Side chains at a nanobody's interface with a cysteine dioxygenase family protein

A leucine in a loop of the target, a cysteine dioxygenase family protein from Actinocorallia, offers a binder both a nonpolar side chain to cover and a backbone to hydrogen-bond with. The binder here is a 122-residue nanobody. All structures and outcomes below are computed predictions, and none has been tested by experiment.

Target sequence: MTVTATDTGTRALSARARSLAEDSAEWLHRVRLDPQGRWYERLHADADHEVWIISWLPGQSTGFHDHGGSAGAFAVVLGELQEALPEGPDVRTLEGGQVRGFGGHHVHDVRNVSGAPAVSVHVYAPPLSRMNRYDLDESGELVTLRSESAEDW

Starting nanobody: QVQLQESGGGLVQAGGSLRLSCAASGSISSAALVGWYRQAPGKEREFVATIFINGNIVYADSVKGRFTISRDNAKNTVYLQMNSLKPEDTAVYYCAVTFLRRGTSRVSYTYWGQGTQVTVSS

Folding the sequences together gives this model.
């Protein structure tokens, strides 16, 4: 049986996110809810990966973005989140305990479209160094809005 | 498993006050999220006020300064004090309580009340 490094890495990241979600009692007390925008905090970082915890009041979103080459996964702990891809039109809804893993070229928009707060945990490998944010033009092509680096977070 | 029952709704004139109560059939002291939500006719349900596990309280902008959420863990009850009521506060108000679950793939679960009608006349 042959497993590619990308597939093995994504599966491991998803398992890490799931484990953190199942252990959320260990870190949930750190989470804040912020009406001005998504609240986020780095829970862990080492040479191999980093972990972020994020809260989402209704209507809060990321917009379309990539992860600067890092693969990742996120798990919903409280509430629900919706993931949209630039290719559209389908969206994916994730509820508490569900996990979404992705490779290093993934672009998505994550949003809380529900009427209740949500909390999620996110894992990236290697640690995030860069993130591009995008809009879609009329033909559905990504247009870079801005680039961010680790200093911006 | 936990049942929630709201009370205290009714008809009130603009500028008036109401206090909503939500009685839980079991302990809510360990709840990760306790909150009040509302749904007006033809609109989506929106959050009104929440208490997070760390004590962080957040209000919707439309009610900030007029509404106060609190809870009494000994009585397993959540309250919403609503002052300076406006006709746009007219809605069915729901309480909800979210618990973390260990040892299952569903890591959290939310219990909802049946709702209590609040009507604010102009």
């Amino acid at each position: 049986m042959t497993v590619t490094a990308t597939d093995t890495g994504t599966r491991a990241l998803s398992a890490r996110a799931r484990s953190l979600a199942e252990d959320s009692a260990e870190w949930l007390h750190r989470v804040r809810l912020d009406p001005q925008g998504r609240w986020y905090e780095r829970l862990h970082a080492d040479a191999d990966h980093e972990v972020w915890i994020i809260s989402w009041l209704p209507g809060q979103s990321t917009g379309f973005h990539d992860h600067g080459g890092s693969a990742g996964a996120f798990a919903v702990v409280l509430g629900e989140l919706q993931e949209a891809l630039p290719e559209g039109p389908d969206v994916r809804t994730l509820e508490g305990g569900q996990v979404r893993g992705f490779g290093g070229h993934h672009v998505h928009d994550v949003r809380n479209v529900s009427g209740a707060p949500a909390v999620s945990v996110h894992v990236y490998a290697p640690p995030l160094s860069r993130m591009n944010r995008y809009d879609l033009d009329e033909s559905g092509e990504l247009v870079t809005l801005r680039s961010e680096s680790a200093e911006d977070w | 498993q936990v049942q929630l029952q709201e009370s205290g709704g009714g008809l009130v004139q603009a500028g008036g006050s109401l206090r909503l109560s939500c009685a839980a059939s079991g302990s809510i002291s360990s709840a990760a999220l306790v909150g009040w939500y509302r749904q007006a006719p033809g609109k989506e349900r929106e959050f009104v006020a929440t208490i997070f596990i760390n004590g962080n309280i957040v209000y919707a902008d439309s009610v900030k300064g007029r509404f106060t959420i609190s809870r009494d863990n000994a009585k397993n009850t959540v309250y919403l004090q609503m002052n300076s009521l406006k006709p746009e506060d007219t809605a069915v108000y729901y309480c909800a309580v979210t618990f973390l679950r260990r040892g299952t793939s569903r890591v959290s679960y939310t219990y909802w009340g049946q709702g209590t009608q609040v009507t604010v006349s102009s």

Numbering is sequential along each chain and follows no antibody scheme. Residues are the nanobody's unless labelled as the target's.

At the start, F52 in CDR2 lies among target L28, V31, L33, L78 and V119, while N54 and N56 hydrogen-bond to nearby target backbone. CDR3 reaches from target A21 and L28 to target E95 and G97, and framework residues Y37 and F47 meet the loop around target A116. Each candidate is built on and compared with the reference, the best design so far.

Is L33R with V58M a favourable change for binding? No, it is predicted to be strongly unfavourable. In the reference, L33 in CDR1 rests against target P117, and V58 in CDR2 against target L33 and P35. The candidate cannot be placed reliably, so its contacts are unknown. Arginine may be costly here because a proline ring offers nothing to balance its charge.

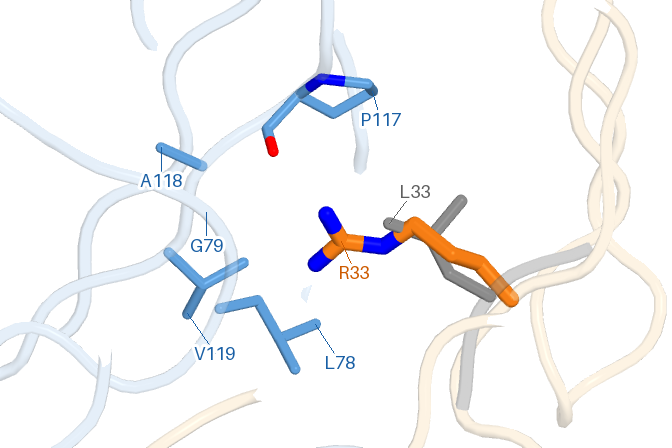
L33R overlaid on the reference pose near target L78, P117 and V119, with the old side chain gray, the new one orange and target residues blue. Only one of the repeated predictions is pictured each time, with dashes for its possible hydrogen bonds; the discussion ignores those that don't recur across predictions.

How do N56Q and V107K change binding? They leave predicted binding about as it is, and the reference stays. Q56 keeps the hydrogen bond to the backbone of target L33 and also reaches target R32. In CDR3, V107 covers target A21, E22, V77, G96 and G97, of which K107 retains only G96. L100 also shifts from target A25 and L28 to target V77. A gain at 56 may be offsetting a loss at 107.

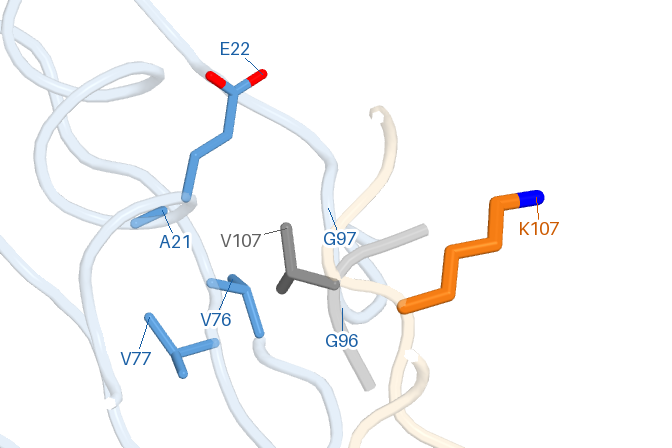
V107K beside target A21, E22, V77, G96 and G97.

Do V58M and R102K disrupt association with the target? Yes, modelled association is weakened. M58 still touches target L33 but leaves target P35, and F47 loses target P58. Position 102 in CDR3 only grazes the target, whether as arginine or lysine. The lost packing suggests that a long, flexible methionine fits less well than compact valine.

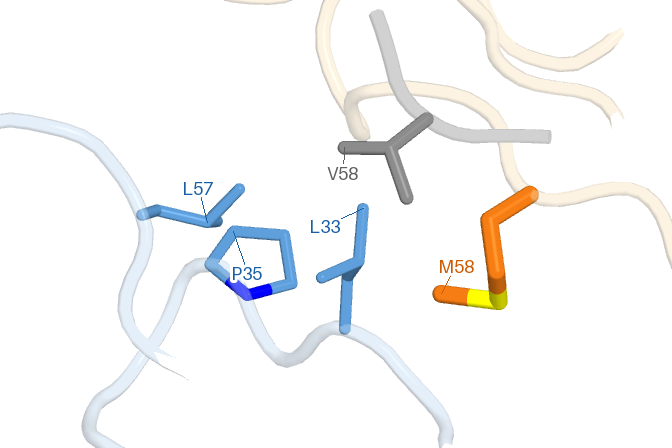
V58M beside target L33, P35 and L57.

What do I53P and R102L do to binding? Decline is the prediction, and a steep one. In the reference, I53 in CDR2 leans on target L28, while R102 skims target D23, A25 and E26. No dependable pose emerges for the candidate. Proline restricts the backbone and lacks an amide hydrogen, so it may distort CDR2, though R102L could contribute.

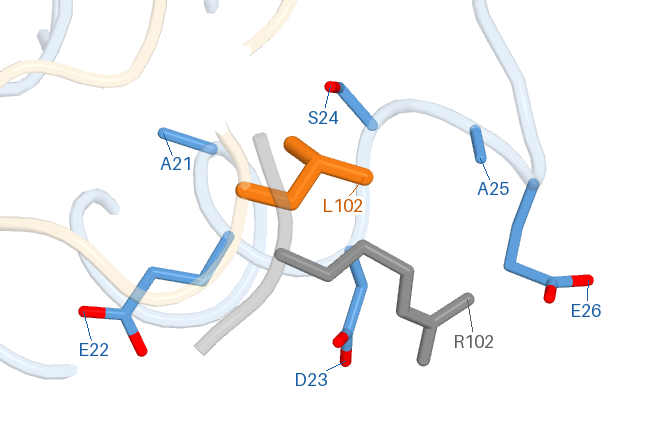
R102L near target residues A21 to E26.

Is complex formation favoured or disfavoured by T104S and Y109Q? Favoured, by prediction, and both CDR3 substitutions enter the reference. S104 brushes target E22 just as threonine does, and neither tyrosine nor glutamine at 109 has a lasting target contact. The contacts do not explain this gain.

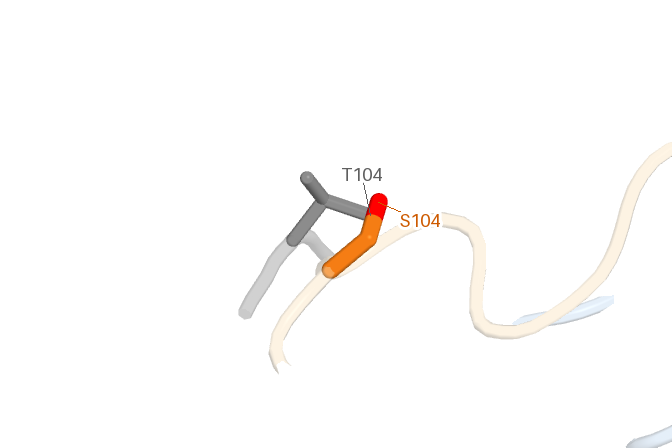
T104S, with no target residue close enough to draw.

Would S105G with V107P be favourable for binding? No, the pair is expected to be very unfavourable. P107 keeps target V77, G96 and G97 but gives up valine's contact with target A21 and E22. Position 105 remains marginal, and G103 gains a backbone hydrogen bond with target E22. Glycine loosens a backbone and proline constrains it, so together they may reshape CDR3 at a cost the new bond cannot repay.

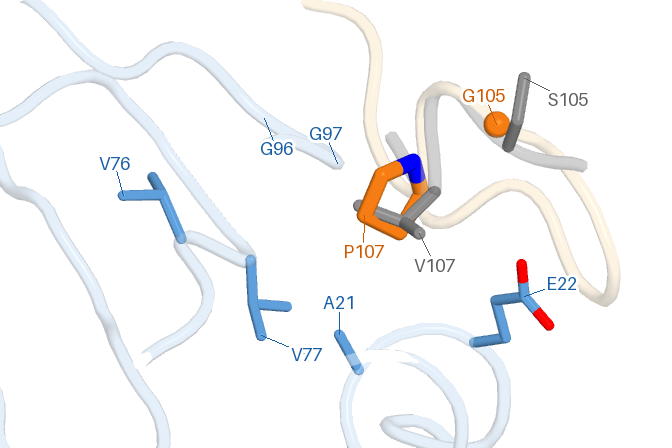
V107P and S105G beside target A21, E22, V77, G96 and G97.

What do I53S and R102Y do to binding? They sharply erode predicted binding. The small, polar S53 loses isoleucine's contact with target L28. In the current reference R102 forms a salt bridge with target E26, whereas the uncharged Y102 merely brushes target E22. The nanobody's L33 also parts from target L78. Lost nonpolar packing and lost charge pairing could both matter.

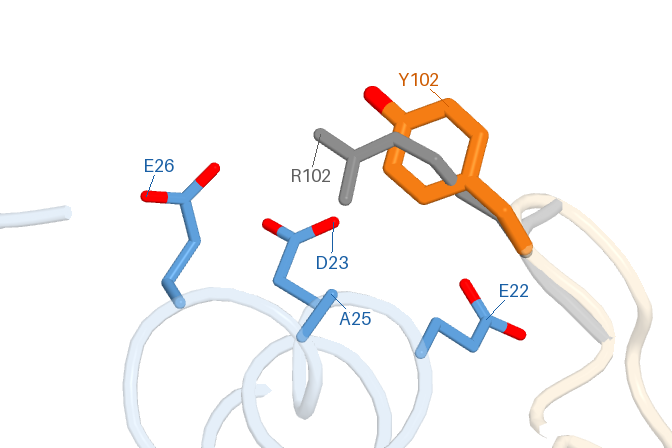
R102Y near target E22, D23, A25 and E26.

Do I53W and N56K disrupt association? Yes, severely, according to the prediction. The reference has I53 against target L28 and N56 bonded to the backbone of target L33, but the candidate finds no trustworthy placement. A bulky indole may crowd the interface, and lysine may be repelled by nearby target R32.

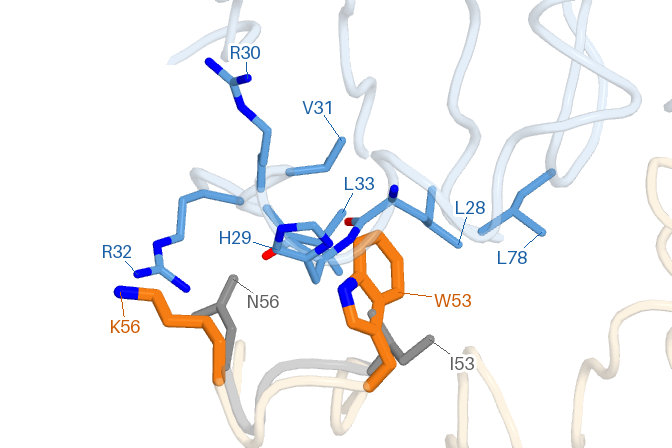
I53W and N56K overlaid on the reference pose, near target L28 to L33 and L78.

Which word describes the effect of N56Q with F99L on binding? Improvement, as computed, and both are carried forward. Q56 preserves the hydrogen bond to the backbone of target L33 and now also lies against that residue. Position 99 in CDR3 has no persistent target contact before or after. The gain comes although F52 loses target L78 and N54 loses its bond to target H29. Glutamine's extra methylene plausibly helps, but its effect cannot be separated from that of F99L.

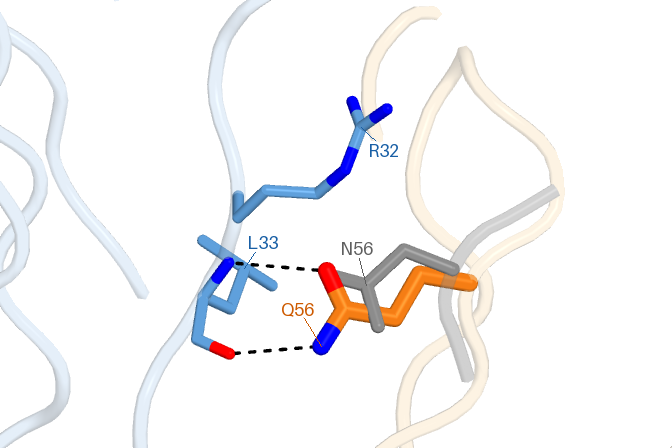
N56Q beside target R32 and L33.

Do V58I and S105F favour or disfavour complex formation? They are predicted to disfavour it. I58 adds target L57 to valine's contact with target L33. F105 makes a backbone hydrogen bond to target R18, where serine only skims target G96 and G97. Meanwhile Y37 loses target G115. The added contacts do not account for the decline, although the larger side chains may shift how the nanobody sits.

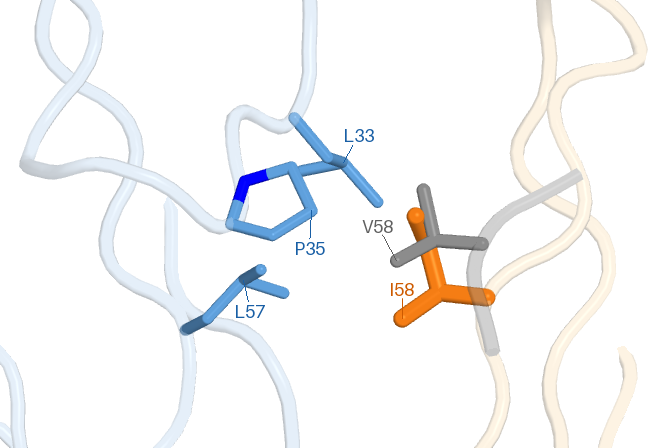
V58I beside target L33, P35 and L57.

Is G55D with R101L a favourable change? Yes, it is favourable for predicted binding, and this candidate becomes the reference. Neither position 55 in CDR2 nor 101 in CDR3 touches the target consistently, before or after, so contacts offer no explanation. An effect on loop shape or the more negative net charge might be responsible.

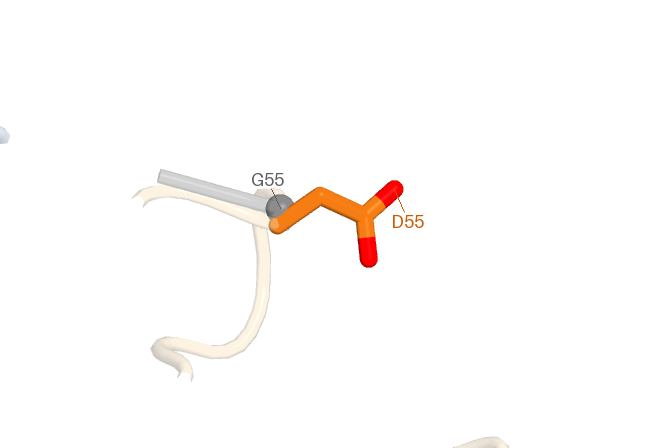
G55D, with no target residue near enough to show.

How is binding changed by N54G and S105E? It is eroded in the prediction. Glycine has no side chain to replace N54's hydrogen bond to the backbone of target V31. Q56 takes up a bond to that backbone but stops packing against target L33, while F52 gains target L78 and I53 gains target H29. E105, like serine, hardly meets the target, and R106 loses its backbone bond with target G97. The rearranged contacts apparently fail to make up for those lost.

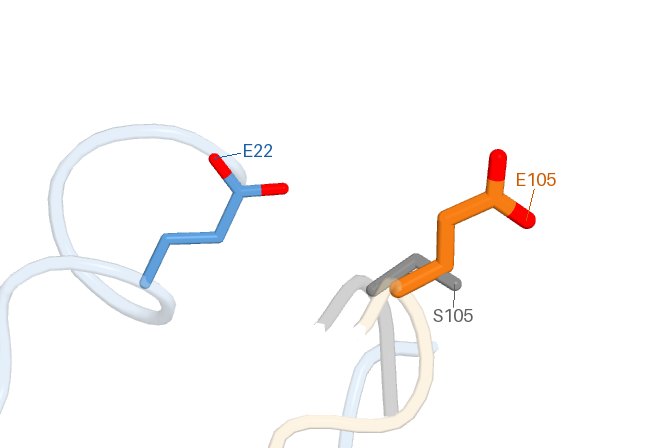
S105E near target E22.

Is association disrupted by V58M and S105A? Yes, computed association is weaker. M58 keeps target L33 but exchanges target L57 for P35, and A105 grazes the same target residues as serine: E22, G96 and G97. Methionine at 58 has now accompanied a decline with three different partners, which suggests a preference for valine without isolating it.

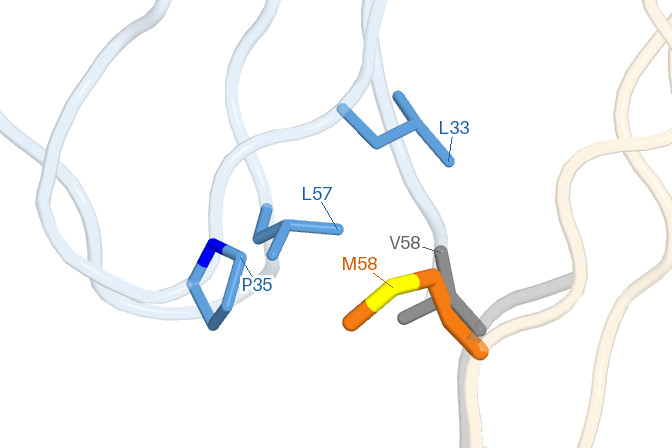
V58M with target L33, P35 and L57.

What, briefly, is the binding consequence of I53F with V107I? A large predicted decline. F53 still meets target L28, and I107 trades target A21 for G96. Elsewhere, the hydrogen bonds from F47 to target G115 and from N54 to target V31 disappear, and V58 moves from target L57 to P35. Y37 gains target P117, and W112 gains target A116. Such scattered changes suggest that added bulk, even when nonpolar, tilts the nanobody.

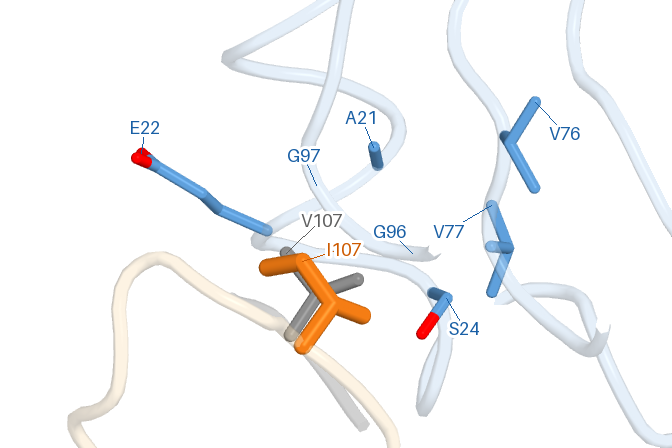
V107I among target A21, E22, V77, G96 and G97.

Is the complex favoured or disfavoured by Q56P and L100K? Heavily disfavoured, as modelled. P56 loses both the hydrogen bond and the packing with target L33, and only brushes target R32. In CDR3, L100 sits against target A25 and L28, which K100 scarcely touches, probably because a charged group suits this nonpolar patch poorly. The bonds from F47 to target G115 and from N54 to target V31 are lost again.

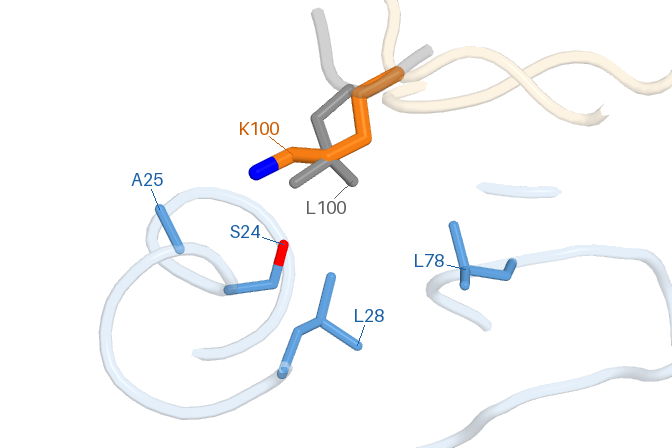
L100K near target S24, A25, L28 and L78.

Are F52L and V107N favourable for binding? No, the prediction is markedly unfavourable. L52 retains target V31 and L33 and adds target R32, but loses the phenyl ring's contacts with target L28 and V119. N107 gives up target E22 while gaining hydrogen bonds to the backbone of target A21 and G97. F47's bond with target G115 also goes. New polar bonds may repay little of the lost nonpolar packing, since an amide must shed water to make them.

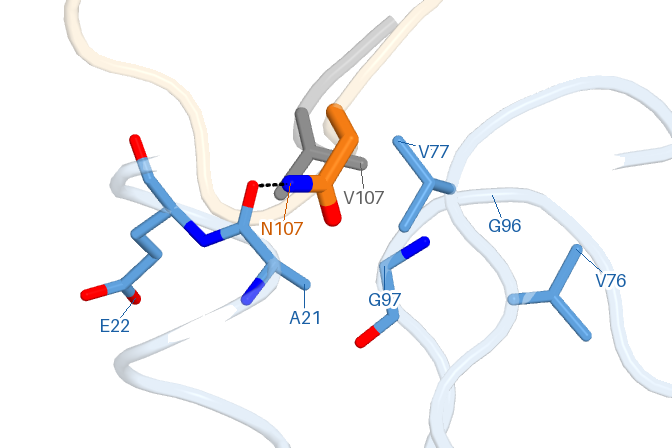
V107N among target A21, E22, V77, G96 and G97.

How do I53M and R106L affect binding? They are expected to erode it. M53 keeps the contact with target L28, although F52 loses target V119. In CDR3, L106 retains the backbone hydrogen bond with target G97 but cannot form arginine's salt bridge with target E95. That missing charge pair is a likely contributor, alongside any disturbance of CDR2.

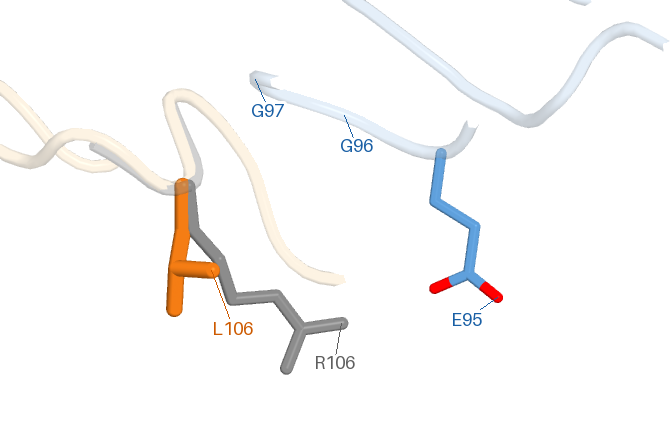
R106L beside target E95, G96 and G97.

The best design overall is the reference carrying G55D, N56Q, F99L, R101L, T104S and Y109Q, which is predicted to bind far better than the starting nanobody.

Final sequence: QVQLQESGGGLVQAGGSLRLSCAASGSISSAALVGWYRQAPGKEREFVATIFINDQIVYADSVKGRFTISRDNAKNTVYLQMNSLKPEDTAVYYCAVTLLLRGSSRVSQTYWGQGTQVTVSS

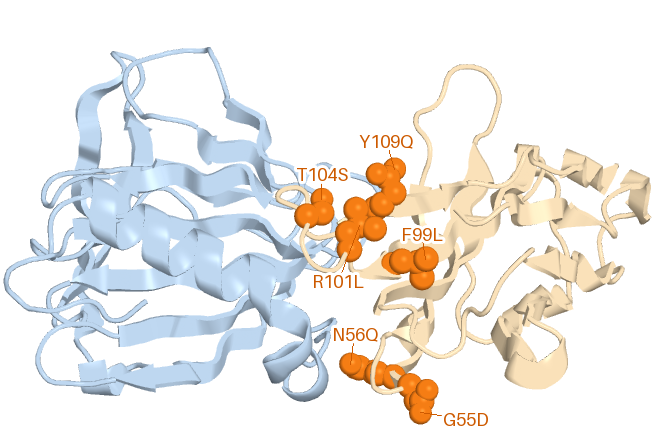
The final complex, with the target pale blue, the nanobody pale orange and side chains that differ from the start as orange spheres.

For this target, the predictions favour closely fitted nonpolar side chains. Aromatic F52 spans target L28, V31, L33 and V119, with aliphatic I53 and L100 also covering target L28. Compact valines suit position 58, against target L33 and L57, and position 107, against target A21, E22, V77 and G97. A32, L33, Y37 and F47 extend the interface over target L78, P58 and G115 to P117, though of these only L33 is varied.

Around that packing, the predictions favour amides at 54 and 56 for the backbone of target V31 and L33, and arginine at 106 for target E95. S108 adds a hydrogen bond to the backbone of target V77. Apart from Q56, the retained substitutions lie at positions with little or no target contact.

Because substitutions always come in pairs, individual preferences remain inferences. With that caution, the predictions favour leaving I53, V58, R102 and S105 alone. They also favour avoiding proline in the contacting loops, positive charge at 33 or 100, a smaller side chain at 52, and the loss of the polar groups at 54, 56 and 106.